Antibody Fv variants against a bacterial single-stranded DNA-binding protein

The target is a bacterial single-stranded DNA-binding protein.

Target sequence: MSYIVRTGNLASTPELRQGEHGPYTYARVIVSDRIRQEDGSYADGPAVAYDVAVSGNQATNLVDAAQMGGNIRVTFAGRYRVTEYRGEQGSRIQHEVNADEVAVSLRGQTVRVITPSTSETGD

Starting Fv, with the heavy chain (HC) and light chain (LC) each numbered sequentially: VH: QVQLVQSGAEVKKPGSSVKVSCKASGYTFTNYSINWVRQAPGQGLEYLGIIYPYVGYTNYNEKFKGRVTITADKSTSTAYMELSSLRSEDTAVYYCARSFGTSPGGKRRLDVWGQGTMVTVSS VL: DVVMTQSPLSLPVTLGQPASISCRSSQSVESFFGFTLLYWFQQRPGQSPRRLIYQVSNRDSGVPDRFSGSGSGTDFTLKISRVEAEDVGVYYCMQGYIEPYTFGQGTKLEIK

Computed backbone of the complex, before any changes:
């Protein structure tokens, strides 16, 4: 089982779900790498979709952030499965991640942090 | 109520293009993907491709060799499928159908369908 | 592409009798998250397809309980316990795991 860390944008706003073991959600994250060219310039690589499962408080917080920010940029890290199959026109690859961590990227986004041990009233 | 309403039937000549619309109502358009499926007379269902309107990400069935283009207009909650270089074998009913935007859970995949658009390609 | 193979392709049934439709996938359609992404659709004459079953065995809202889905691995079955006149149409299985999604050939259910 591989482990992966990637950063990209949510394809849509995820929906929070309730399961036997607490809240969870699924997010599709679109990742495009910037690829250095021989002349020193950069171009976008192909978009790759990752299906990411998130559980617990991170699922709740991810859904809340996405509802406020829309197409937010996130970093995810977790156990990774790649499934390949071949067709007449080439192969297709499915990218699936069980996330240990999901974080809002600070690249191009401002974040306000609220911690559980902080007073919630106007202090 | 959730609805997908498609544009009307079209008669086209070989070599031309057709663009079918699919207007969504009754749900948050950008939370769902729009999928396109066709059915030739007396034949089964054939998947064409998908768009995630929030980010514009598309994934096409390779069989159509760059002839299909799927787009979406978030401001009108409308998806479009354009098929170019039409052939007589492209005569079919074209359907749009929605899926919930995240794929791993799968509960709402192709859960609501449009009424279909008959496209006839003949000289 | 994941190939979905249905059997039979034509299914004449006497009213009130059971019907069974088989679907086999060319490879696993189970996600990393443990969901088997196998679906059944009904298409009545002159209508759009309607989803009946999601995730192998879960009936959609409004689908009569005479419809049931089962299976595991690559072998799946749709059963109708007692066929009614409104069940006439074509039934498709579909895998929804690997894009592009793929349908079986369809099974035409008719009253004999």
């Amino acid at each position: 089982m591989s482990y992966i860390v990637r950063t990209g944008n949510l394809a849509s706003t995820p929906e929070l779900r309730q399961g036997e073991h607490g809240p969870y959600t699924y997010a599709r994250v679109i990742v495009s790498d910037r690829i250095r060219q021989e002349d020193g310039s950069y171009a976008d690589g192909p978009a790759v979709a990752y299906d990411v499962a998130v559980s617990g408080n991170q699922a709740t917080n991810l859904v809340d952030a996405a509802q406020m920010g829309g197409n937010i940029r996130v970093t995810f890290a977790g156990r990774y499965r790649v499934t390949e199959y071949r067709g007449e026109q080439g192969s297709r690859i499915q990218h699936e991640v069980n996330a240990d961590e999901v974080a809002v990227s600070l690249r191009g986004q401002t974040v306000r942090v609220i911690t559980p041990s902080t007073s919630e009233t106007g202090d | 109520q959730v609805q997908l309403v498609q544009s009307g039937a079209e008669v086209k000549k070989p070599g031309s293009s057709v663009k079918v619309s699919c207007k969504a109502s009754g749900y948050t358009f950008t939370n769902y993907s729009i999928n396109w499926v066709r059915q030739a007379p007396g034949q089964g269902l054939e998947y064409l491709g998908i768009i995630y309107p929030y980010v514009g990400y598309t994934n096409y069935n390779e069989k159509f060799k760059g002839r299909v283009t799927i787009t979406a207009d978030k401001s009108t909650s409308t998806a479009y499928m354009e098929l170019s270089s039409l052939r007589s074998e492209d005569t079919a009913v074209y359907y749009c159908a929605r899926s919930f935007g995240t794929s791993p859970g799968g509960k709402r995949r192709l859960d609501v369908w449009g009424q279909g658009t008959m496209v006839t390609v003949s000289s | 592409d994941v190939v979905m193979t249905q059997s039979p392709l034509s299914l004449p049934v006497t009213l009130g009798q059971p019907a069974s439709i088989s679907c086999r996938s060319s490879q696993s359609v189970e996600s990393f998250f443990g969901f088997t992404l196998l679906y059944w659709f009904q298409q009545r004459p002159g209508q759009s397809p309607r989803r009946l079953i999601y995730q192998v065995s879960n009936r959609d809202s409004g689908v009569p309980d005479r419809f049931s889905g089962s299976g595991s691995g690559t072998d799946f079955t749709l059963k109708i316990s007692r066929v009614e006149a409104e069940d006439v149409g074509v039934y498709y299985c579909m895998q929804g795991y690997i894009e592009p999604y793929t349908f079986g050939q369809g099974t035409k259910l008719e009253i004999k």

All structures and effects described here come from computational predictions assessed at the binding interface, and none is measured.

The first variant changes LC isoleucine 98 to methionine and LC glutamate 99 to isoleucine. Ile98 rests against target Tyr85 and Gln94, while Glu99 forms a salt bridge with target Arg28 and a backbone hydrogen bond to Tyr85. The variant is predicted to bind much more weakly than the parent sequence, meaning the best design so far, and is dropped. Its structure is too uncertain to assign contacts. Loss of the charge pair is a plausible cause, but the edits cannot be separated.

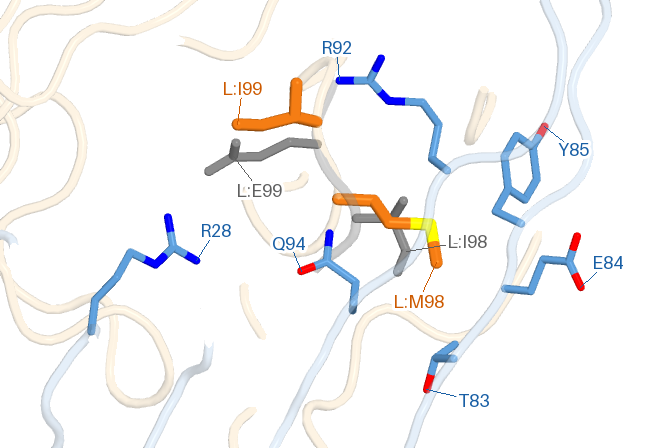
LC isoleucine 98 to methionine and glutamate 99 to isoleucine near target Arg28, Tyr85 and Gln94, with old side chains in gray, new ones in orange and target residues in blue. Here and below, any dashes link polar atoms that lie close in one sampled model; some don't hold up in repeat predictions, and the text doesn't count them.

LC isoleucine 98 to serine alters the same contact with target Tyr85 and Gln94 on its own. It is predicted to destabilize the complex, so isoleucine stays. No reliable binding geometry emerges, although a small polar side chain would probably cover the target tyrosine less well.

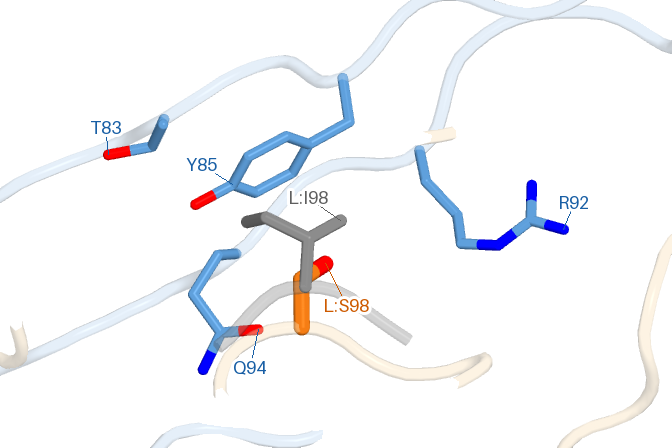
LC isoleucine 98 to serine, with target Thr83, Tyr85, Arg92 and Gln94.

The next variant combines HC glycine 105 to asparagine with HC arginine 108 to glutamine. Gly105 grazes target Tyr26, and Arg108 forms a salt bridge with target Glu15. Predicted binding is essentially unchanged, and the parent sequence is retained. Asn105 finds no consistent partner, and Gln108 only brushes target Glu15 and Arg17. New hydrogen bonds from HC Asn31 to target Thr13 and from HC Ser103 to target Arg17 may offset the lost salt bridge.

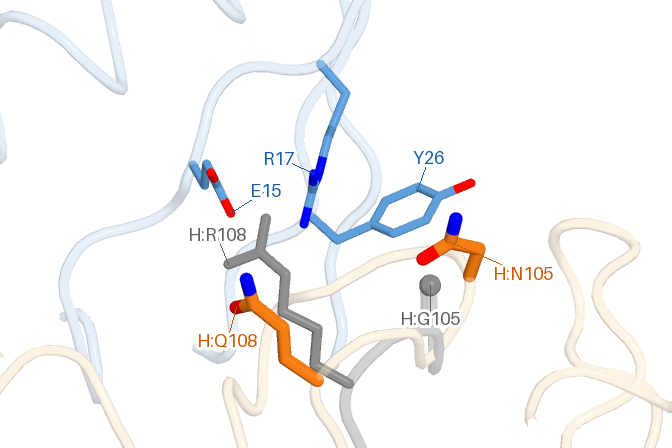
HC glycine 105 to asparagine and arginine 108 to glutamine, with target Glu15, Arg17 and Tyr26.

HC phenylalanine 100 to arginine replaces a CDR-H3 ring that lies against target Glu15. This variant is predicted to bind more tightly and becomes the parent sequence. Arg100 keeps the Glu15 contact and hydrogen-bonds to the backbone of target Thr13, a residue that HC Asn31 now also bonds to. A long, positively charged hydrogen-bond donor probably suits this polar, acidic loop better than a nonpolar ring.

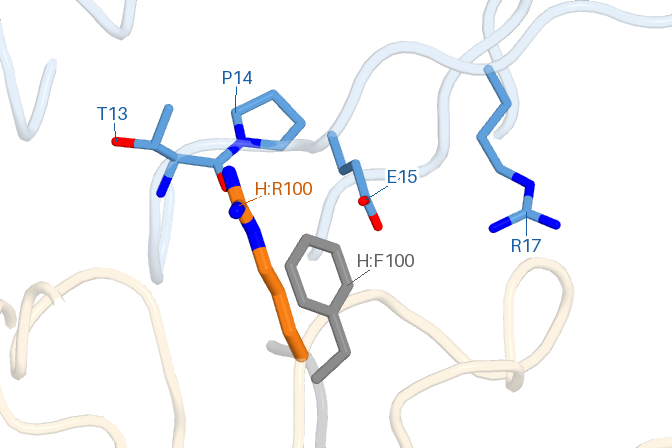
HC phenylalanine 100 to arginine, with target Thr13, Pro14, Glu15 and Arg17.

In CDR-H2, HC tyrosine 57 to aspartate changes a residue that covers target Ile30, Ala47 and Ala49. The edit is predicted to destabilize the complex greatly and is not kept. The variant cannot be placed on the target with confidence, but a short, charged side chain is likely a poor match for this hydrophobic patch.

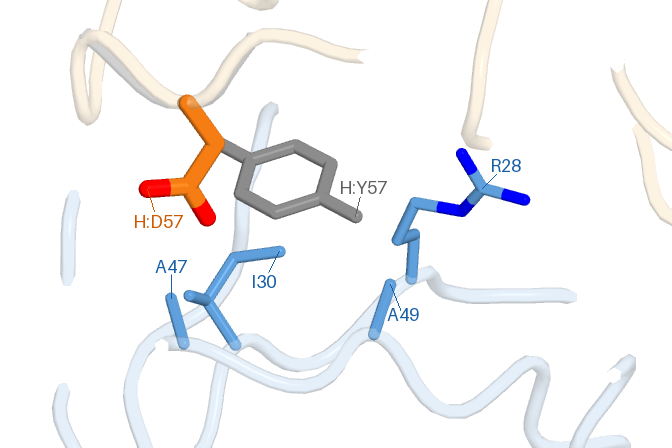
HC tyrosine 57 to aspartate, overlaid on the parent's pose, with target Arg28, Ile30, Ala47 and Ala49.

HC tyrosine 57 to phenylalanine is then paired with LC phenylalanine 32 to glutamine. Tyr57 covers the patch just described, and Phe32 in CDR-L1 sits among target Met1, Tyr80, Arg81, Glu96 and Asn98. The pair is predicted to bind much more weakly and is set aside. There is no dependable structure to interpret. Removing the LC ring is the larger chemical change, though loss of the HC hydroxyl may also contribute.

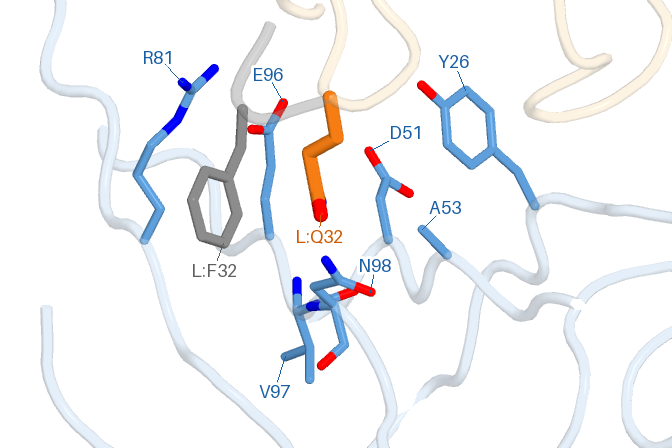
LC phenylalanine 32 to glutamine, with target residues including Arg81, Glu96, Val97 and Asn98.

HC threonine 102 to leucine alters a CDR-H3 residue that touches target Tyr26. It is predicted to stabilize the complex and is carried forward. Leu102 still meets Tyr26, while HC Pro104 gains contact with target Arg17 and Tyr24 and HC Ser103 loses a hydrogen bond to target Asp51. The larger nonpolar side chain may fit the tyrosine ring better, or may help by repositioning the loop.

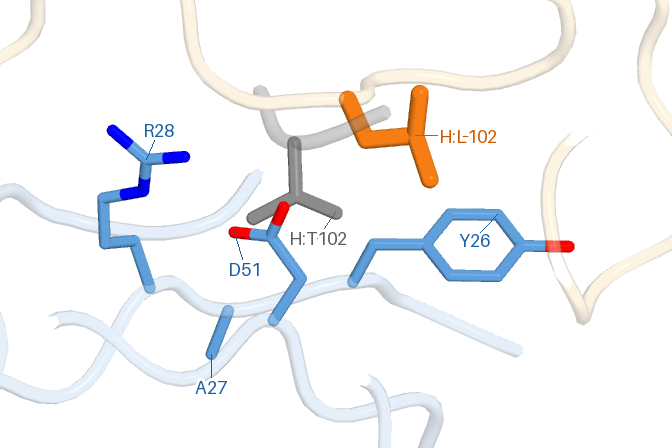
HC threonine 102 to leucine, with target Tyr26, Ala27, Arg28 and Asp51.

HC tyrosine 52 to serine involves a CDR-H2 side chain that lies against target Ala11 and Arg28 and hydrogen-bonds to the latter. The variant is predicted to bind far more weakly, and tyrosine is retained. Its contacts cannot be assigned reliably, but serine is probably too short to supply either the ring's surface or the reach of its hydroxyl.

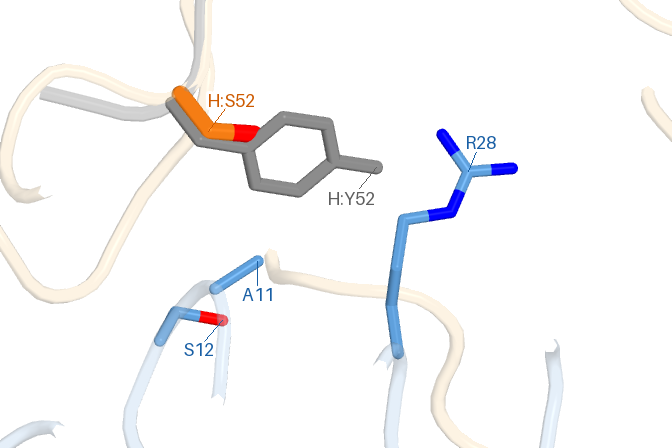
HC tyrosine 52 to serine, with target Ala11, Ser12 and Arg28.

HC lysine 107 to aspartate reverses a positive charge close to target Arg17. The predicted stability of the complex stays about the same, and the edit is not adopted. Asp107 makes no persistent contact with the target, which suggests that any repulsion from the lysine matters little.

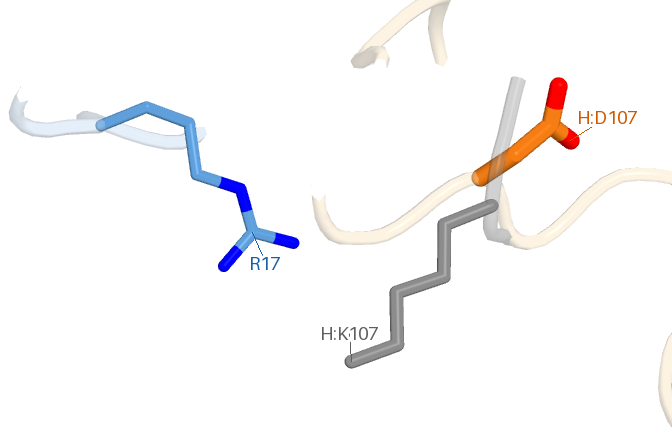
HC lysine 107 to aspartate, with target Arg17.

HC tyrosine 54 to glutamate replaces a ring that touches target Ala11, Gly70 and Asn71 and hydrogen-bonds to the Asn71 backbone. The variant is predicted to bind about as tightly as the parent sequence, which is kept. Glu54 preserves both the contact and the hydrogen bond with Asn71, and HC Val55 now touches that residue too. The aromatic ring therefore seems dispensable here.

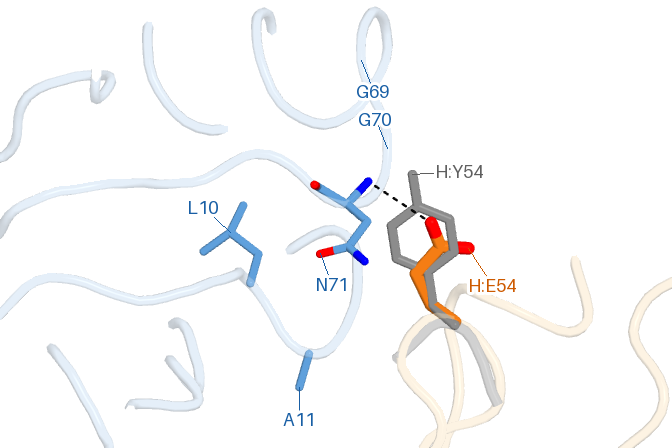
HC tyrosine 54 to glutamate, with target residues including Ala11, Gly70 and Asn71.

In CDR-L3, LC glutamate 99 to tyrosine changes the salt-bridge partner of target Arg28. This is predicted to destabilize the complex severely, so glutamate stays. Tyr99 hydrogen-bonds to Arg28, and LC Tyr97 loses contact with target Gln94. A neutral hydrogen bond apparently cannot replace the charge pair, in keeping with the earlier variant that carries isoleucine here.

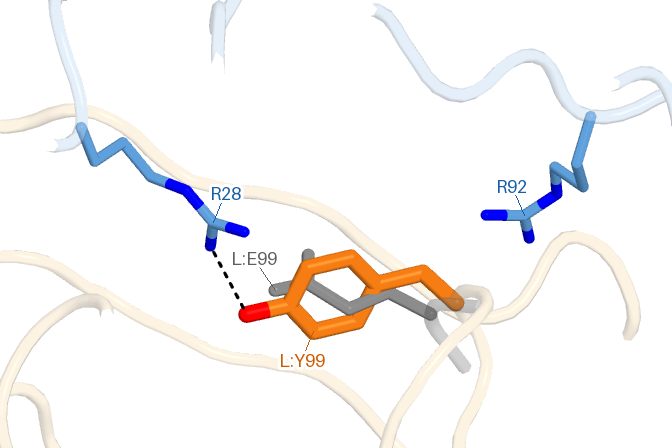
LC glutamate 99 to tyrosine, with target Arg28 and Arg92.

Another variant joins HC proline 104 to leucine with LC phenylalanine 32 to tryptophan. Pro104 touches target Arg17 and Tyr24, and Phe32 occupies the site lined by target Met1, Tyr80, Arg81, Glu96 and Asn98. The combination is predicted to bind more tightly, and both edits enter the parent sequence. Leu104 lies against target Glu15 and Arg17, while Trp32 keeps the old contacts and extends to target Arg79 and Val97. Hydrogen bonds also appear between HC Thr30 and target Asn71 and between the backbones of HC Asn31 and target Thr13, as HC Tyr54 loses its bond to Asn71. The larger ring may fill its site more fully, but neither edit can be credited alone.

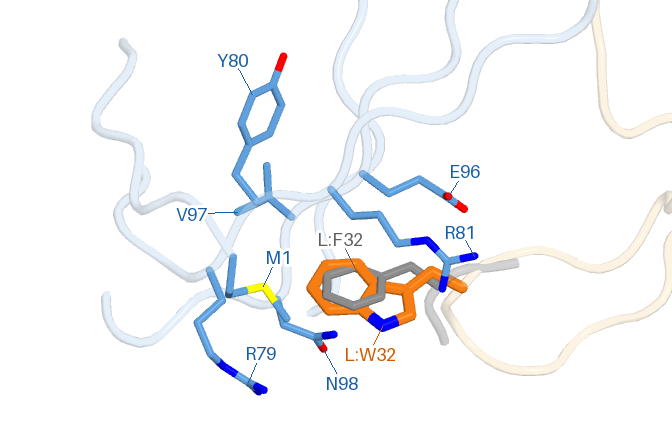
LC phenylalanine 32 to tryptophan, with target Met1, Arg79 to Arg81 and Glu96 to Asn98.

HC tyrosine 54 to leucine is next combined with HC leucine 102 to threonine. Tyr54 now touches target Asn71, and Leu102 touches target Tyr26 and Asp51. Predicted binding hardly changes, and the parent sequence stands. Leu54 adds contacts with target Ala11, Ser12 and Gly70, Thr102 adds target Ala27 and Arg28, and HC Ser103 again hydrogen-bonds to Asp51. Since leucine is favored at HC 102 in the earlier single edit, either Leu54 compensates or that advantage depends on the surrounding sequence.

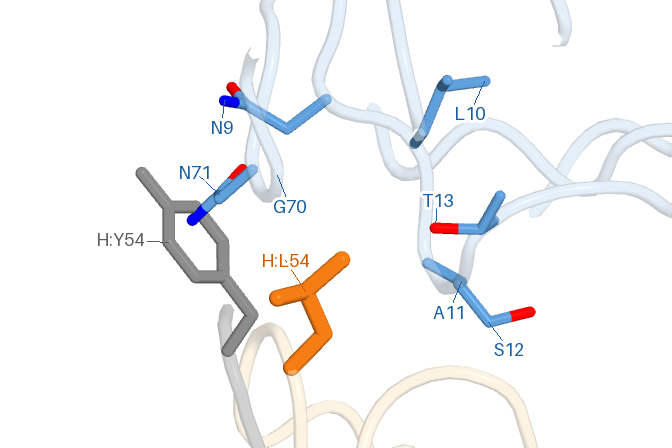
HC tyrosine 54 to leucine, with target residues including Ala11, Ser12, Gly70 and Asn71.

HC leucine 102 to histidine revisits the contact with target Tyr26 and Asp51. The variant is predicted to bind much more weakly and is discarded. His102 keeps both contacts, reaches target Ala27 and hydrogen-bonds to the Tyr26 backbone, so its own contacts do not explain the result. A rigid polar ring may be harder to bury here than leucine or threonine. The recently gained hydrogen bonds of HC Thr30 and Asn31 disappear, but they also do so in the preceding variant without a net penalty.

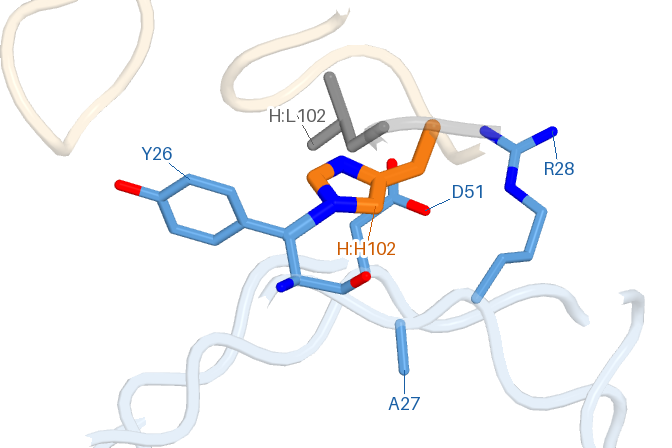
HC leucine 102 to histidine, with target Tyr26, Ala27, Arg28 and Asp51.

HC arginine 100 to glutamine changes a residue that, in the current parent sequence, hydrogen-bonds to target Thr13 and forms a salt bridge with target Glu15. The edit is predicted to destabilize the complex strongly, and arginine remains. Gln100 still bonds to the Thr13 backbone but no longer engages Glu15, and HC Asn31 loses part of its contact with Thr13. With both phenylalanine and glutamine ranking below arginine, positive charge and reach probably matter beyond the hydrogen bond alone.

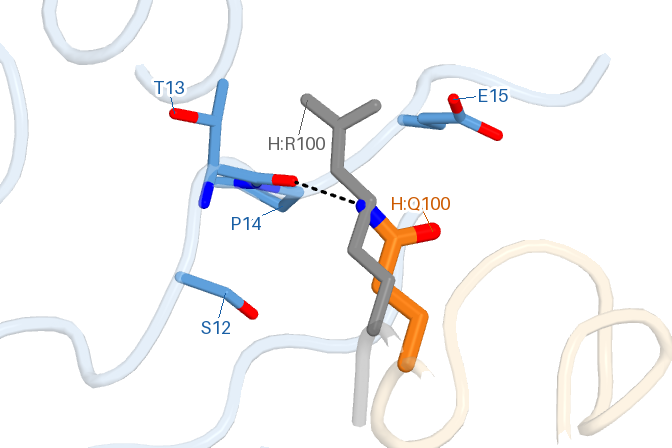
HC arginine 100 to glutamine, with target Ser12, Thr13, Pro14 and Glu15.

HC tyrosine 52 to phenylalanine comes together with LC phenylalanine 35 to asparagine. Tyr52 contacts target Ala11 and hydrogen-bonds to target Arg28, while Phe35 leans on target Tyr26. This variant is predicted to bind far more weakly, and neither edit is kept. Phe52 stays against Ala11 and Arg28 without the hydrogen bond, and Asn35 trades the aromatic contact for a hydrogen bond to Tyr26. The missing hydroxyl, the missing ring or both could be responsible.

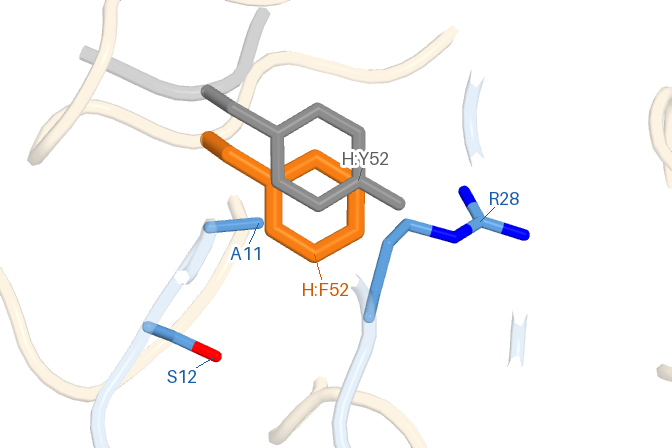
HC tyrosine 52 to phenylalanine, with target Ala11, Ser12 and Arg28.

LC serine 31 to asparagine alters a CDR-L1 residue in marginal contact with target Glu96. It is predicted to destabilize the complex greatly, so serine is retained. LC Asn31 meets target Tyr26, and HC contacts around target Thr13 and Asn71 shift, neither of which clearly accounts for so large an effect. The bulkier side chain may disturb the loop that presents LC Trp32 and Phe33.

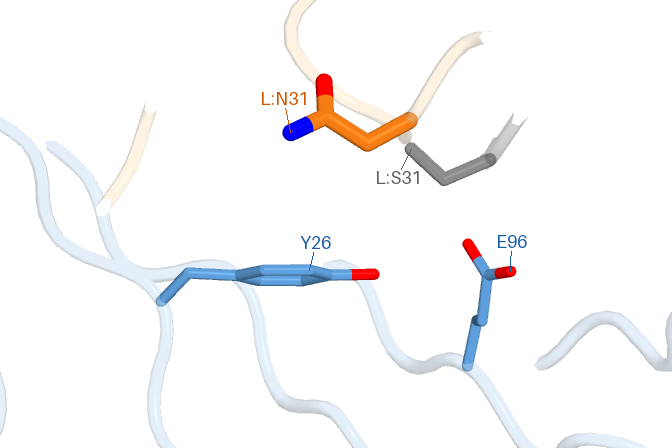
LC serine 31 to asparagine, with target Tyr26 and Glu96.

The best design overall carries HC Arg100, Leu102 and Leu104 and LC Trp32, and is predicted to bind much more tightly than the starting Fv.

Its sequence is: VH: QVQLVQSGAEVKKPGSSVKVSCKASGYTFTNYSINWVRQAPGQGLEYLGIIYPYVGYTNYNEKFKGRVTITADKSTSTAYMELSSLRSEDTAVYYCARSRGLSLGGKRRLDVWGQGTMVTVSS VL: DVVMTQSPLSLPVTLGQPASISCRSSQSVESWFGFTLLYWFQQRPGQSPRRLIYQVSNRDSGVPDRFSGSGSGTDFTLKISRVEAEDVGVYYCMQGYIEPYTFGQGTKLEIK

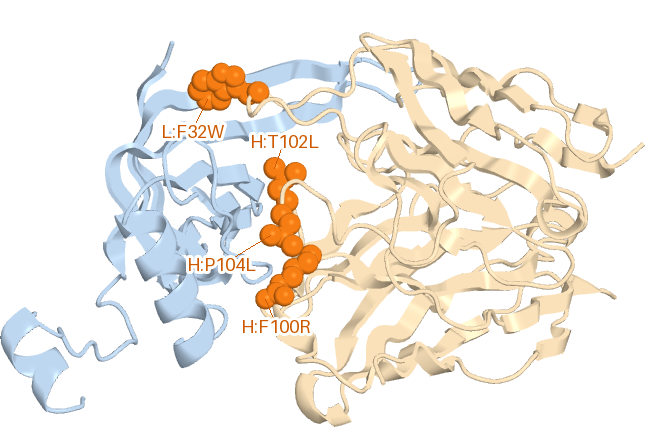
The whole final complex, with the target in pale blue, the Fv in pale orange and side chains that differ from the start as orange spheres.

The predictions favor a binder that combines complementary charges with broad aromatic contact. The key charges are arginine at HC 100, facing target Thr13 and Glu15, and glutamate at LC 99, facing target Arg28. Tyrosine is favored at HC 52 beside target Arg28 and at HC 57 over target Ile30, Ala47 and Ala49. In the modelled complex, LC Trp32, Phe33, Phe35 and Tyr97 cover the target strands around Tyr26 and Glu96, although tryptophan is supported only jointly with HC Leu104, and Phe33 and Tyr97 are never varied. Aliphatic side chains suit LC 98 against target Tyr85 and HC 102 against target Tyr26.

The predictions disfavor neutral replacements at HC 100 or LC 99, short polar or charged residues at HC 52, HC 57 or LC 98, histidine at HC 102 and asparagine in place of the small serine at LC 31. HC 54, 105, 107 and 108 appear more permissive in the variants examined. In this series, a hydrogen bond alone is a poor guide to predicted affinity when the side chain's charge or shape does not suit its site.